The binder covered a mostly helical surface of an acyltransferase from Actinomycetes, a stretch of nonpolar side chains bordered by loops and a few basic residues. It was a 65-residue minibinder that laid two helices against this surface.

Target sequence: MNILVRFARSKYSAVEMIMLRLAGFAPVHAIRIGALRAFGARIDSDAVVYHGFQVRNARKLRIGARTSVGDGAILDARGGLTLGEDVNISTQVMVWTAQHDWKSADFTYVENSVSIGDRAWIGPRAVLLPGAVIGEGAVIAAGSIVRGTIPPYTLVGGVPAKFISKRPQDLHYHLPTPKGKTWWW

Starting binder sequence: SNMEEDKKEDRAIYRVTIAILEIFLSGAQKEYKKTSDGALKAHSALVIKVVKIVIASFENDLSKV

In silico complex, binder last:
């Protein structure tokens, strides 16, 4: 591989991160969404992305309708990240889809997608690790660290996250869609 | 992958990146001109400054490929 090709891809990624950081601090929501789409994110209707986000590899990011992404969230889509419809991502949630294999003698880079089912609620400052599958309607308690599969309609919490309780399965809500421009949020 | 195919890919990556940056530049210039909001004006000005510097750097790198 040409060394300039390797640098070009690295420079593209650096530009993406810097430009999306700048866009994340725009006081106008349309600028934030437009920037994500310019880097290839698929964002369905009425999704809301609050200020201060960080995104890696937006081309592999999909955000379903009416999903809300809280301020300061980190969405690492290098391994693929899919947010369903009416998902609530609270403030400062971290989603990671890439890591190194701790068992590898060569410190092998690995990617594992994360998917978050419809109407899941991810509490503030939770961390989702590569390969996490969050079931429809699941609730992740604040500050939890999640790996693996969380069943639908289940409240989990802790480090590592463990079962706490069941959630009602007859959820009928759609998340609200803000009207007009959004300042300072 | 051969050397000419690698150079073709390099040029494509640089061109795509510049094209995206030009979208940001155009949008920020329009917003800077039209807005009376101080925070949005400051944000747009920062984007314009950063984007112009990065475009110049990428155009220089592209010329070497």
């Amino acid at each position: 591989m040409n060394i300039l090709v390797r640098f070009a891809r690295s420079k593209y990624s650096a530009v993406e991160m810097i430009m999306l950081r700048l866009a994340g601090f725009a006081p106008v929501h349309a600028i934030r969404i437009g920037a994500l789409r310019a880097f290839g994110a698929r964002i369905d209707s009425d999704a809301v992305v609050y200020h201060g986000f960080q995104v890696r590899n937006a081309r592999k990011l999909r955000i379903g309708a009416r999903t809300s992404v809280g301020d300061g969230a980190i969405l690492d889509a290098r391994g693929g990240l899919t947010l369903g419809e009416d998902v609530n991502i609270s403030t400062q949630v971290m989603v990671w889809t890439a890591q190194h294999d701790w068992k590898s003698a060569d410190f092998t880079y690995v990617e594992n997608s994360v998917s978050i089912g419809d109407r899941a609620w991810i509490g503030p400052r939770a961390v989702l690790l590569p390969g996490a599958v969050i079931g429809e309607g699941a609730v992740i308690a604040a500050g939890s660290i999640v790996r693996g599969t969380i069943p639908p309609y289940t409240l989990v919490g802790g480090v590592p996250a463990k079962f706490i309780s069941k959630r009602p399965q007859d959820l009928h809500y759609h998340l609200p869609t803000p009207k007009g421009k959004t300042w300072w949020w | 992958s051969n050397m000419e195919e690698d150079k073709k890919e390099d040029r494509a990556i640089y061109r795509v990146t510049i094209a995206i940056l030009e979208i940001f530049l155009s949008g920020a210039q329009k917003e800077y001109k039209k807005t009376s909001d101080g925070a949005l004006k400051a944000h747009s000005a920062l984007v314009i400054k950063v984007v112009k510097i990065v475009i110049a750097s990428f155009e220089n790198d592209l010329s070497k490929v």

Binding was never measured, and all structures and outcomes here were computed predictions. Each step mutated the best design so far and was compared with it.

## Step 1: V50A

V50, in the binder's second helix, rested against target L22. V50A left the binder's predicted hold on the target looser than that of the starting design. The variant could not be placed reliably, so its contacts were unknown, but alanine may have been too short to cover L22. The mutation was dropped.

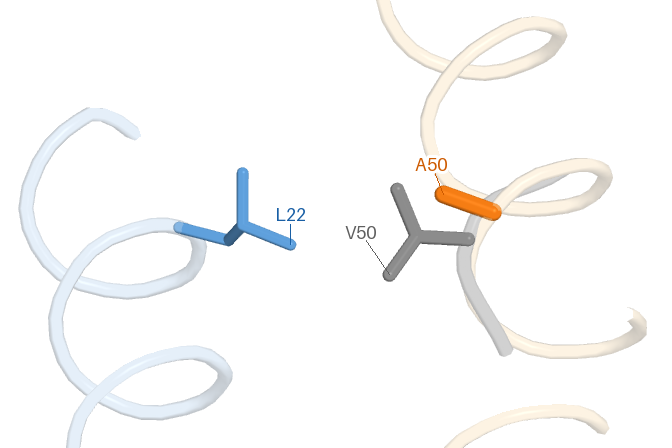
V50A overlaid on the earlier pose near target L22, with the old side chain gray, the new one orange and target residues blue. In every panel, a dashed line is a polar contact in that particular model; the text follows the consensus of the predictions, so the two can differ.

## Step 2: D37P and H43Q

Binder loop residue D37 grazed target W183, while H43 in the second helix hydrogen-bonded to the backbone of target L22 and lay against A26. With D37P and H43Q, the binder ended up binding worse in the prediction. No dependable pose emerged. Loss of the histidine's fit or stiffening of the loop by proline could have been responsible, and neither mutation was kept.

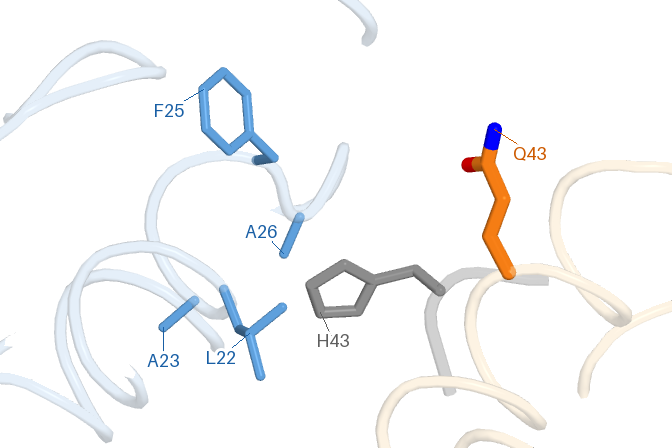
H43Q overlaid on the earlier pose, beside target L22, A23, F25 and A26.

## Step 3: L40Y

L40, in the binder's second helix, sat against P27 and V28 in a target loop. Predicted binding after L40Y deteriorated, and leucine stayed. The variant's placement was uncertain, but a large ring with a polar hydroxyl may have fitted this small nonpolar patch poorly.

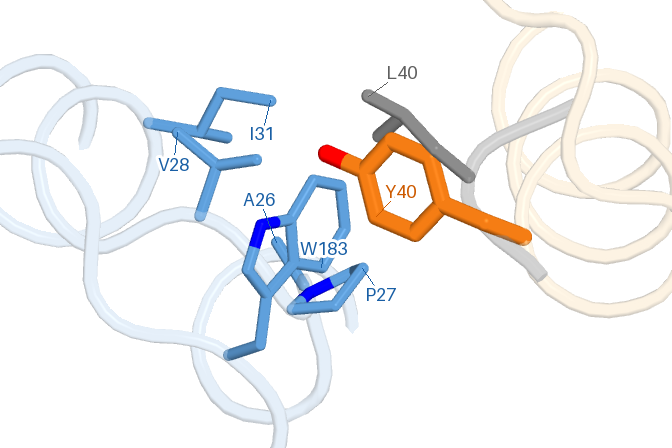
L40Y overlaid on the earlier pose, among target A26, P27, V28, I31 and W183.

## Step 4: D37E and H43L

D37E lengthened the binder's acidic side chain near target W183, and H43L replaced the histidine that met target L22 and A26. The pair left the modelled hold looser and was discarded. The new contacts could not be established. Leucine's side chain cannot hydrogen-bond to the L22 backbone, a plausible cost, though its effect was not separated from that of D37E.

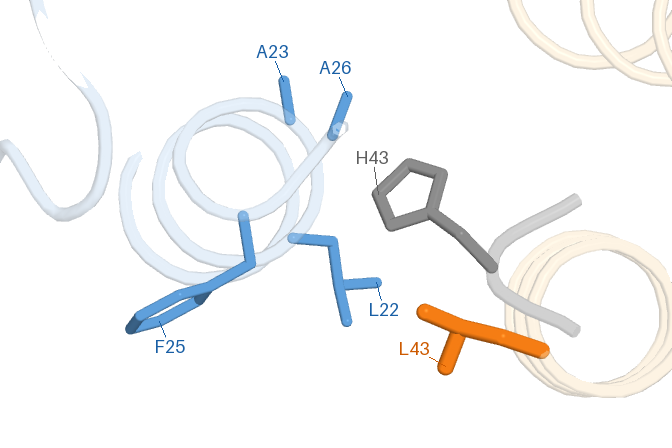
H43L overlaid on the earlier pose, beside target L22, A23, F25 and A26.

## Step 5: F58L

F58, late in the binder's second helix, contacted target K11 and V15. With F58L, the binder was predicted to bind worse, so the mutation was set aside. There was no trustworthy pose, and thus no contacts to explain why leucine did poorly.

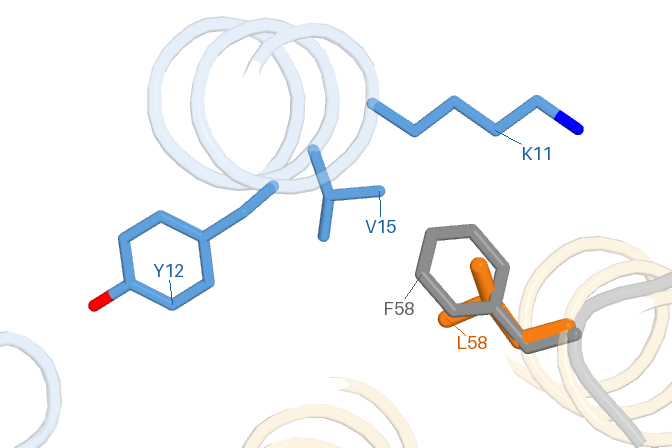
F58L overlaid on the earlier pose, near target K11, Y12 and V15.

## Step 6: F24R and A39V

F24 in the binder's first helix nestled against target M19, A35 and F39, and A39 in its second helix touched target W184. Computed binding after F24R and A39V deteriorated, and both were dropped. The arrangement of the complex was uncertain. Burying arginine's charge among nonpolar residues was probably costly, although the added bulk of valine may also have mattered.

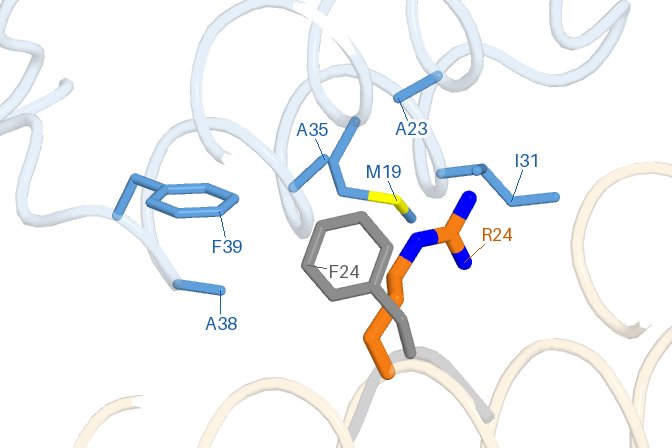
F24R overlaid on the earlier pose, among target M19, A23, I31, A35, A38 and F39.

## Step 7: I20W

I20, in the binder's first helix, lay against the target's aromatic Y12 and F39. I20W left the predicted hold looser, and isoleucine was retained. No reliable structure resulted, but tryptophan may have needed more room than those rings allowed.

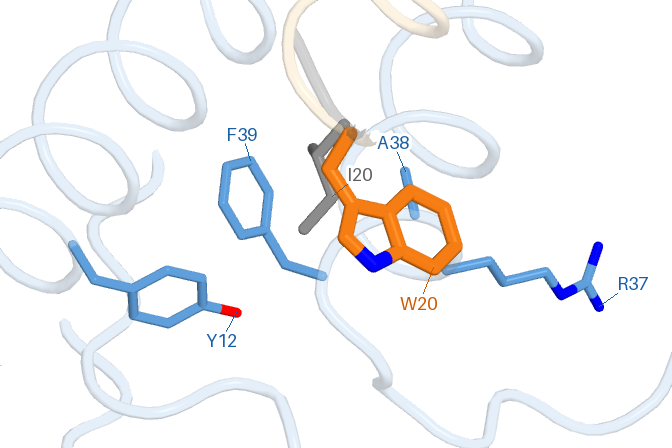
I20W overlaid on the earlier pose, near target Y12, R37, A38 and F39.

## Step 8: A39E

Binder A39 presented its methyl group to target W184. With A39E, the binder ended up with worse predicted binding, and alanine stayed. The variant's position on the target was unresolved. A longer, charged side chain may have been hard to accommodate against the tryptophan ring.

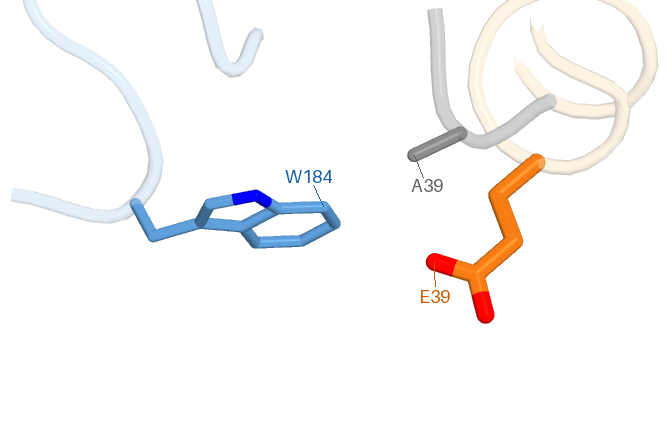
A39E overlaid on the earlier pose, next to target W184.

## Step 9: D10A

D10, in the binder's first helix, touched target L4 and V5 and hydrogen-bonded to the V5 backbone. Predicted binding after D10A improved greatly, making this the best design so far.

A10 kept only the contact with L4. Elsewhere, binder D6 gained a hydrogen bond to target N2, binder E9 met target V5, and binder V54 met target V15. Stripping water from an aspartate beside nonpolar residues may have cost more than its hydrogen bond returned. Alanine also favors a helix, which could have helped the binder settle.

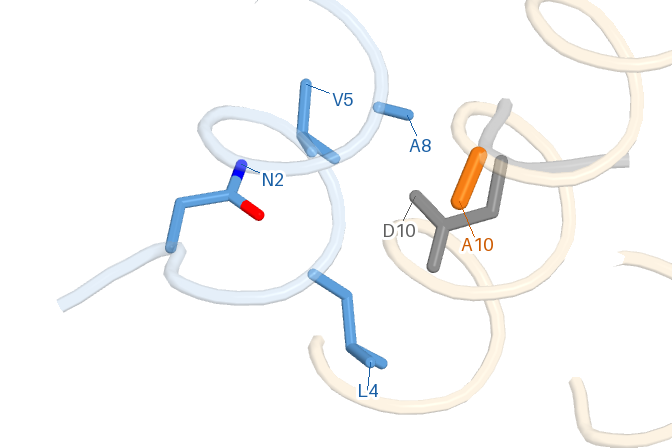
D10A with target N2, L4, V5 and A8.

## Step 10: V16E and V47M

V16 in the binder's first helix had no consistent target contact, and V47 in the second only brushed target M19. V16E and V47M left the predicted hold tighter, and both were carried forward with D10A.

E16 formed a salt bridge with target R59, and M47 reached across target M19, L22 and A23, while binder T17 lost contact with target V15. The charge pairing and the fuller nonpolar packing of a long, flexible methionine were both plausible benefits, but neither was tested alone.

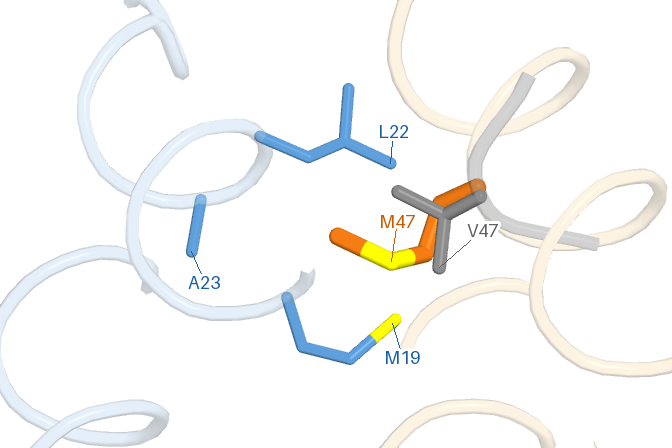
V47M with target M19, L22 and A23.

## Step 11: E9R and V50M

Binder E9, in the first helix, touched target V5 and formed a salt bridge with target R9, while binder V50 touched target L22. With E9R and V50M, the binder was expected to bind worse, and neither was kept.

The new arginine still met V5 but put a positive charge near the target's own R9. M50 contacted target M19 as well as L22, while binder M47 and V51 lost M19. Charge repulsion, crowding around M19, or both could account for the result.

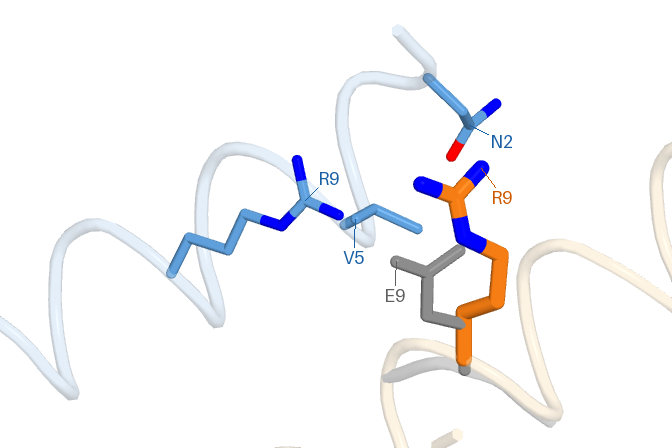
E9R with target N2, V5 and R9.

## Step 12: V54L

V54, in the binder's second helix, rested on target V15. Modelled binding after V54L remained comparable, and valine stayed. L54 reached target M19 as well as V15, and binder T17 regained V15. The added contacts brought no clear benefit, perhaps because other binder residues already covered this patch.

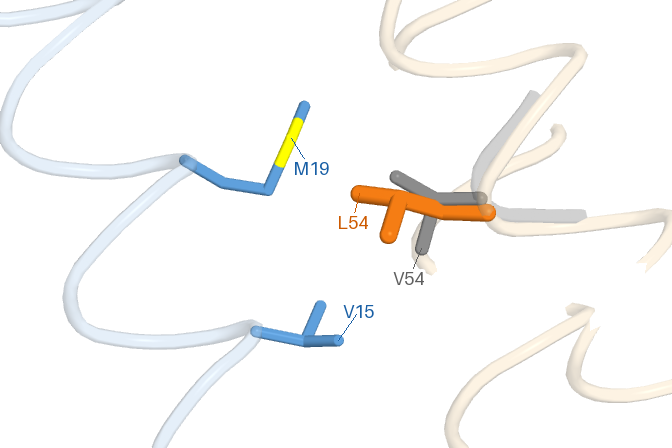
V54L with target V15 and M19.

## Step 13: D6N

D6, early in the binder's first helix, hydrogen-bonded to target N2 and touched both N2 and V5. D6N left the predicted hold about as it was and was not adopted. N6 still lay against N2, without the hydrogen bond or the V5 contact, suggesting that these peripheral interactions contributed little.

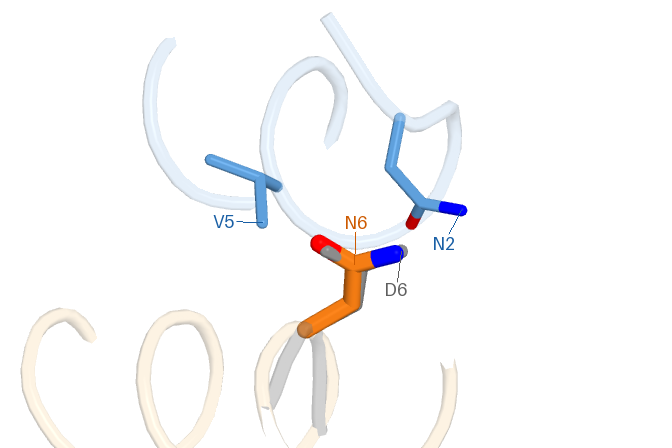
D6N with target N2 and V5.

## Step 14: F24V and D61N

Binder F24 sat among target M19, A35, A38 and F39, and D61 in the second helix formed a salt bridge with target K11. With F24V and D61N, the binder ended up binding worse in the prediction, and both were discarded.

V24 only skimmed A35, A38 and F39, and N61 hardly reached K11. Binder M47 lost target M19, and binder S57 lost its hydrogen bond to K11. New contacts from binder I23 to target A38, binder E31 to target I31, and binder H43 to the target A26 backbone evidently did not compensate. Removing the ring, the charge, or both probably caused the decline.

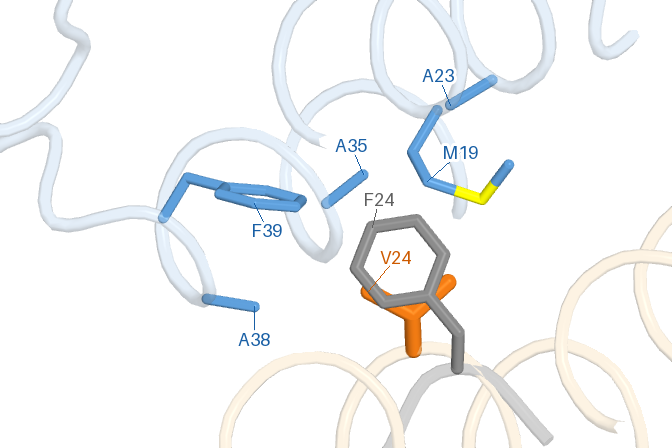
F24V with target M19, A23, A35, A38 and F39.

## Step 15: F58T

Binder F58 still lay against target K11 and V15. Predicted binding after F58T improved, and the mutation joined the best design so far.

T58 made only glancing contact with those residues, but in the first helix binder Y14, E16 and T17 gained contacts with target K11, Y12 and V15, respectively. A small polar residue may have let that helix settle closer. Leucine, also smaller than phenylalanine, had fared worse in the starting design, so the particular side chain or the intervening mutations probably mattered.

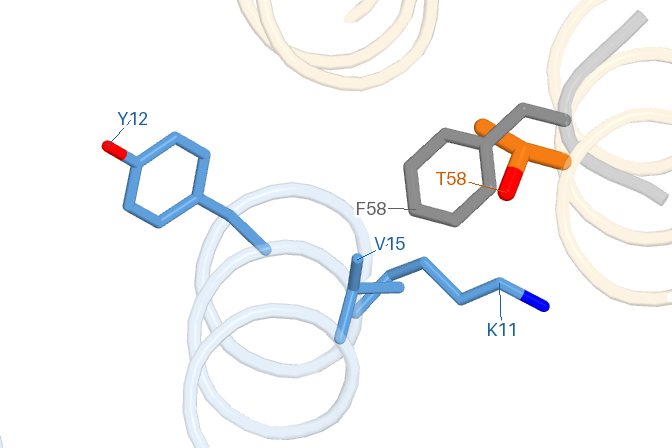
F58T with target K11, Y12 and V15.

## Step 16: D37G

Binder loop residue D37 now rested against target W183. D37G left the computed hold essentially unchanged, and aspartate was retained. G37 had no persistent target contact, suggesting that the interaction with W183 was dispensable.

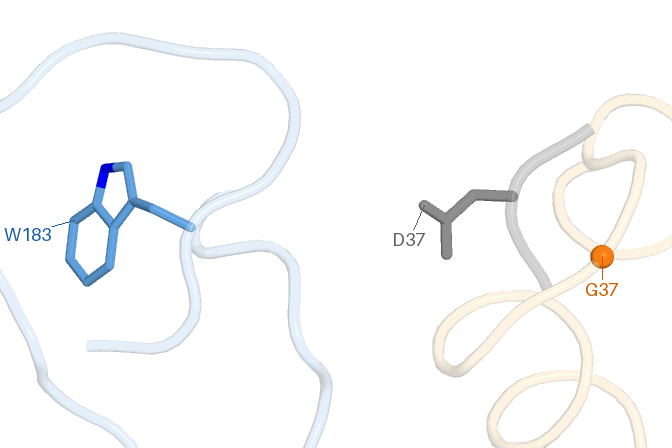
D37G with target W183.

## The resulting design

The best design overall came from step 15 and carried D10A, V16E, V47M and F58T. It was predicted to bind far better than the start, with a confidently modelled interface.

Final binder sequence: SNMEEDKKEARAIYRETIAILEIFLSGAQKEYKKTSDGALKAHSALMIKVVKIVIASTENDLSKV

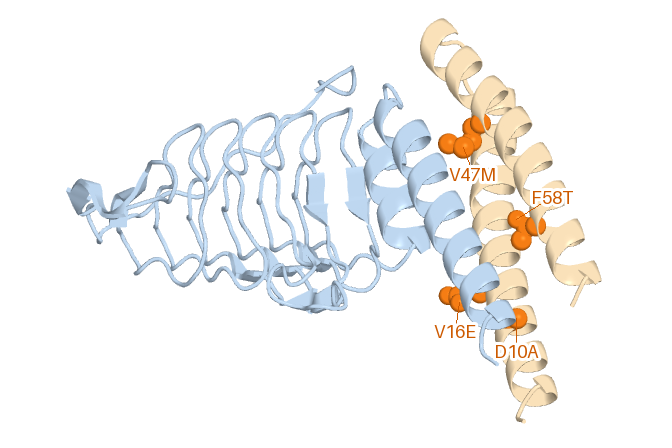
The whole final complex, with the target pale blue, the binder pale orange and side chains that differ from the start as orange spheres.

## What the target wanted

The predictions favored a nonpolar binder face, with I20, L21 and F24 covering target Y12, V15, M19 and F39, and L46, M47, V50 and V51 covering target M19 and L22. On the binder, they preferred alanine to aspartate at 10, isoleucine to tryptophan at 20, alanine to glutamate at 39, leucine to tyrosine at 40, valine to alanine at 50 and, in the later design, threonine to phenylalanine at 58.

Paired mutations gave less direct support for an aromatic ring at binder position 24, a hydrogen-bonding histidine at 43, methionine at 47, and acids at 9, 16 and 61 facing target R9, R59 and K11. Binder positions 6, 37 and 54 tolerated the single mutations tried. Overall, the predictions favored avoiding charges against nonpolar patches, positive charges near the target's basic residues, and large rings where an aliphatic side chain already fitted.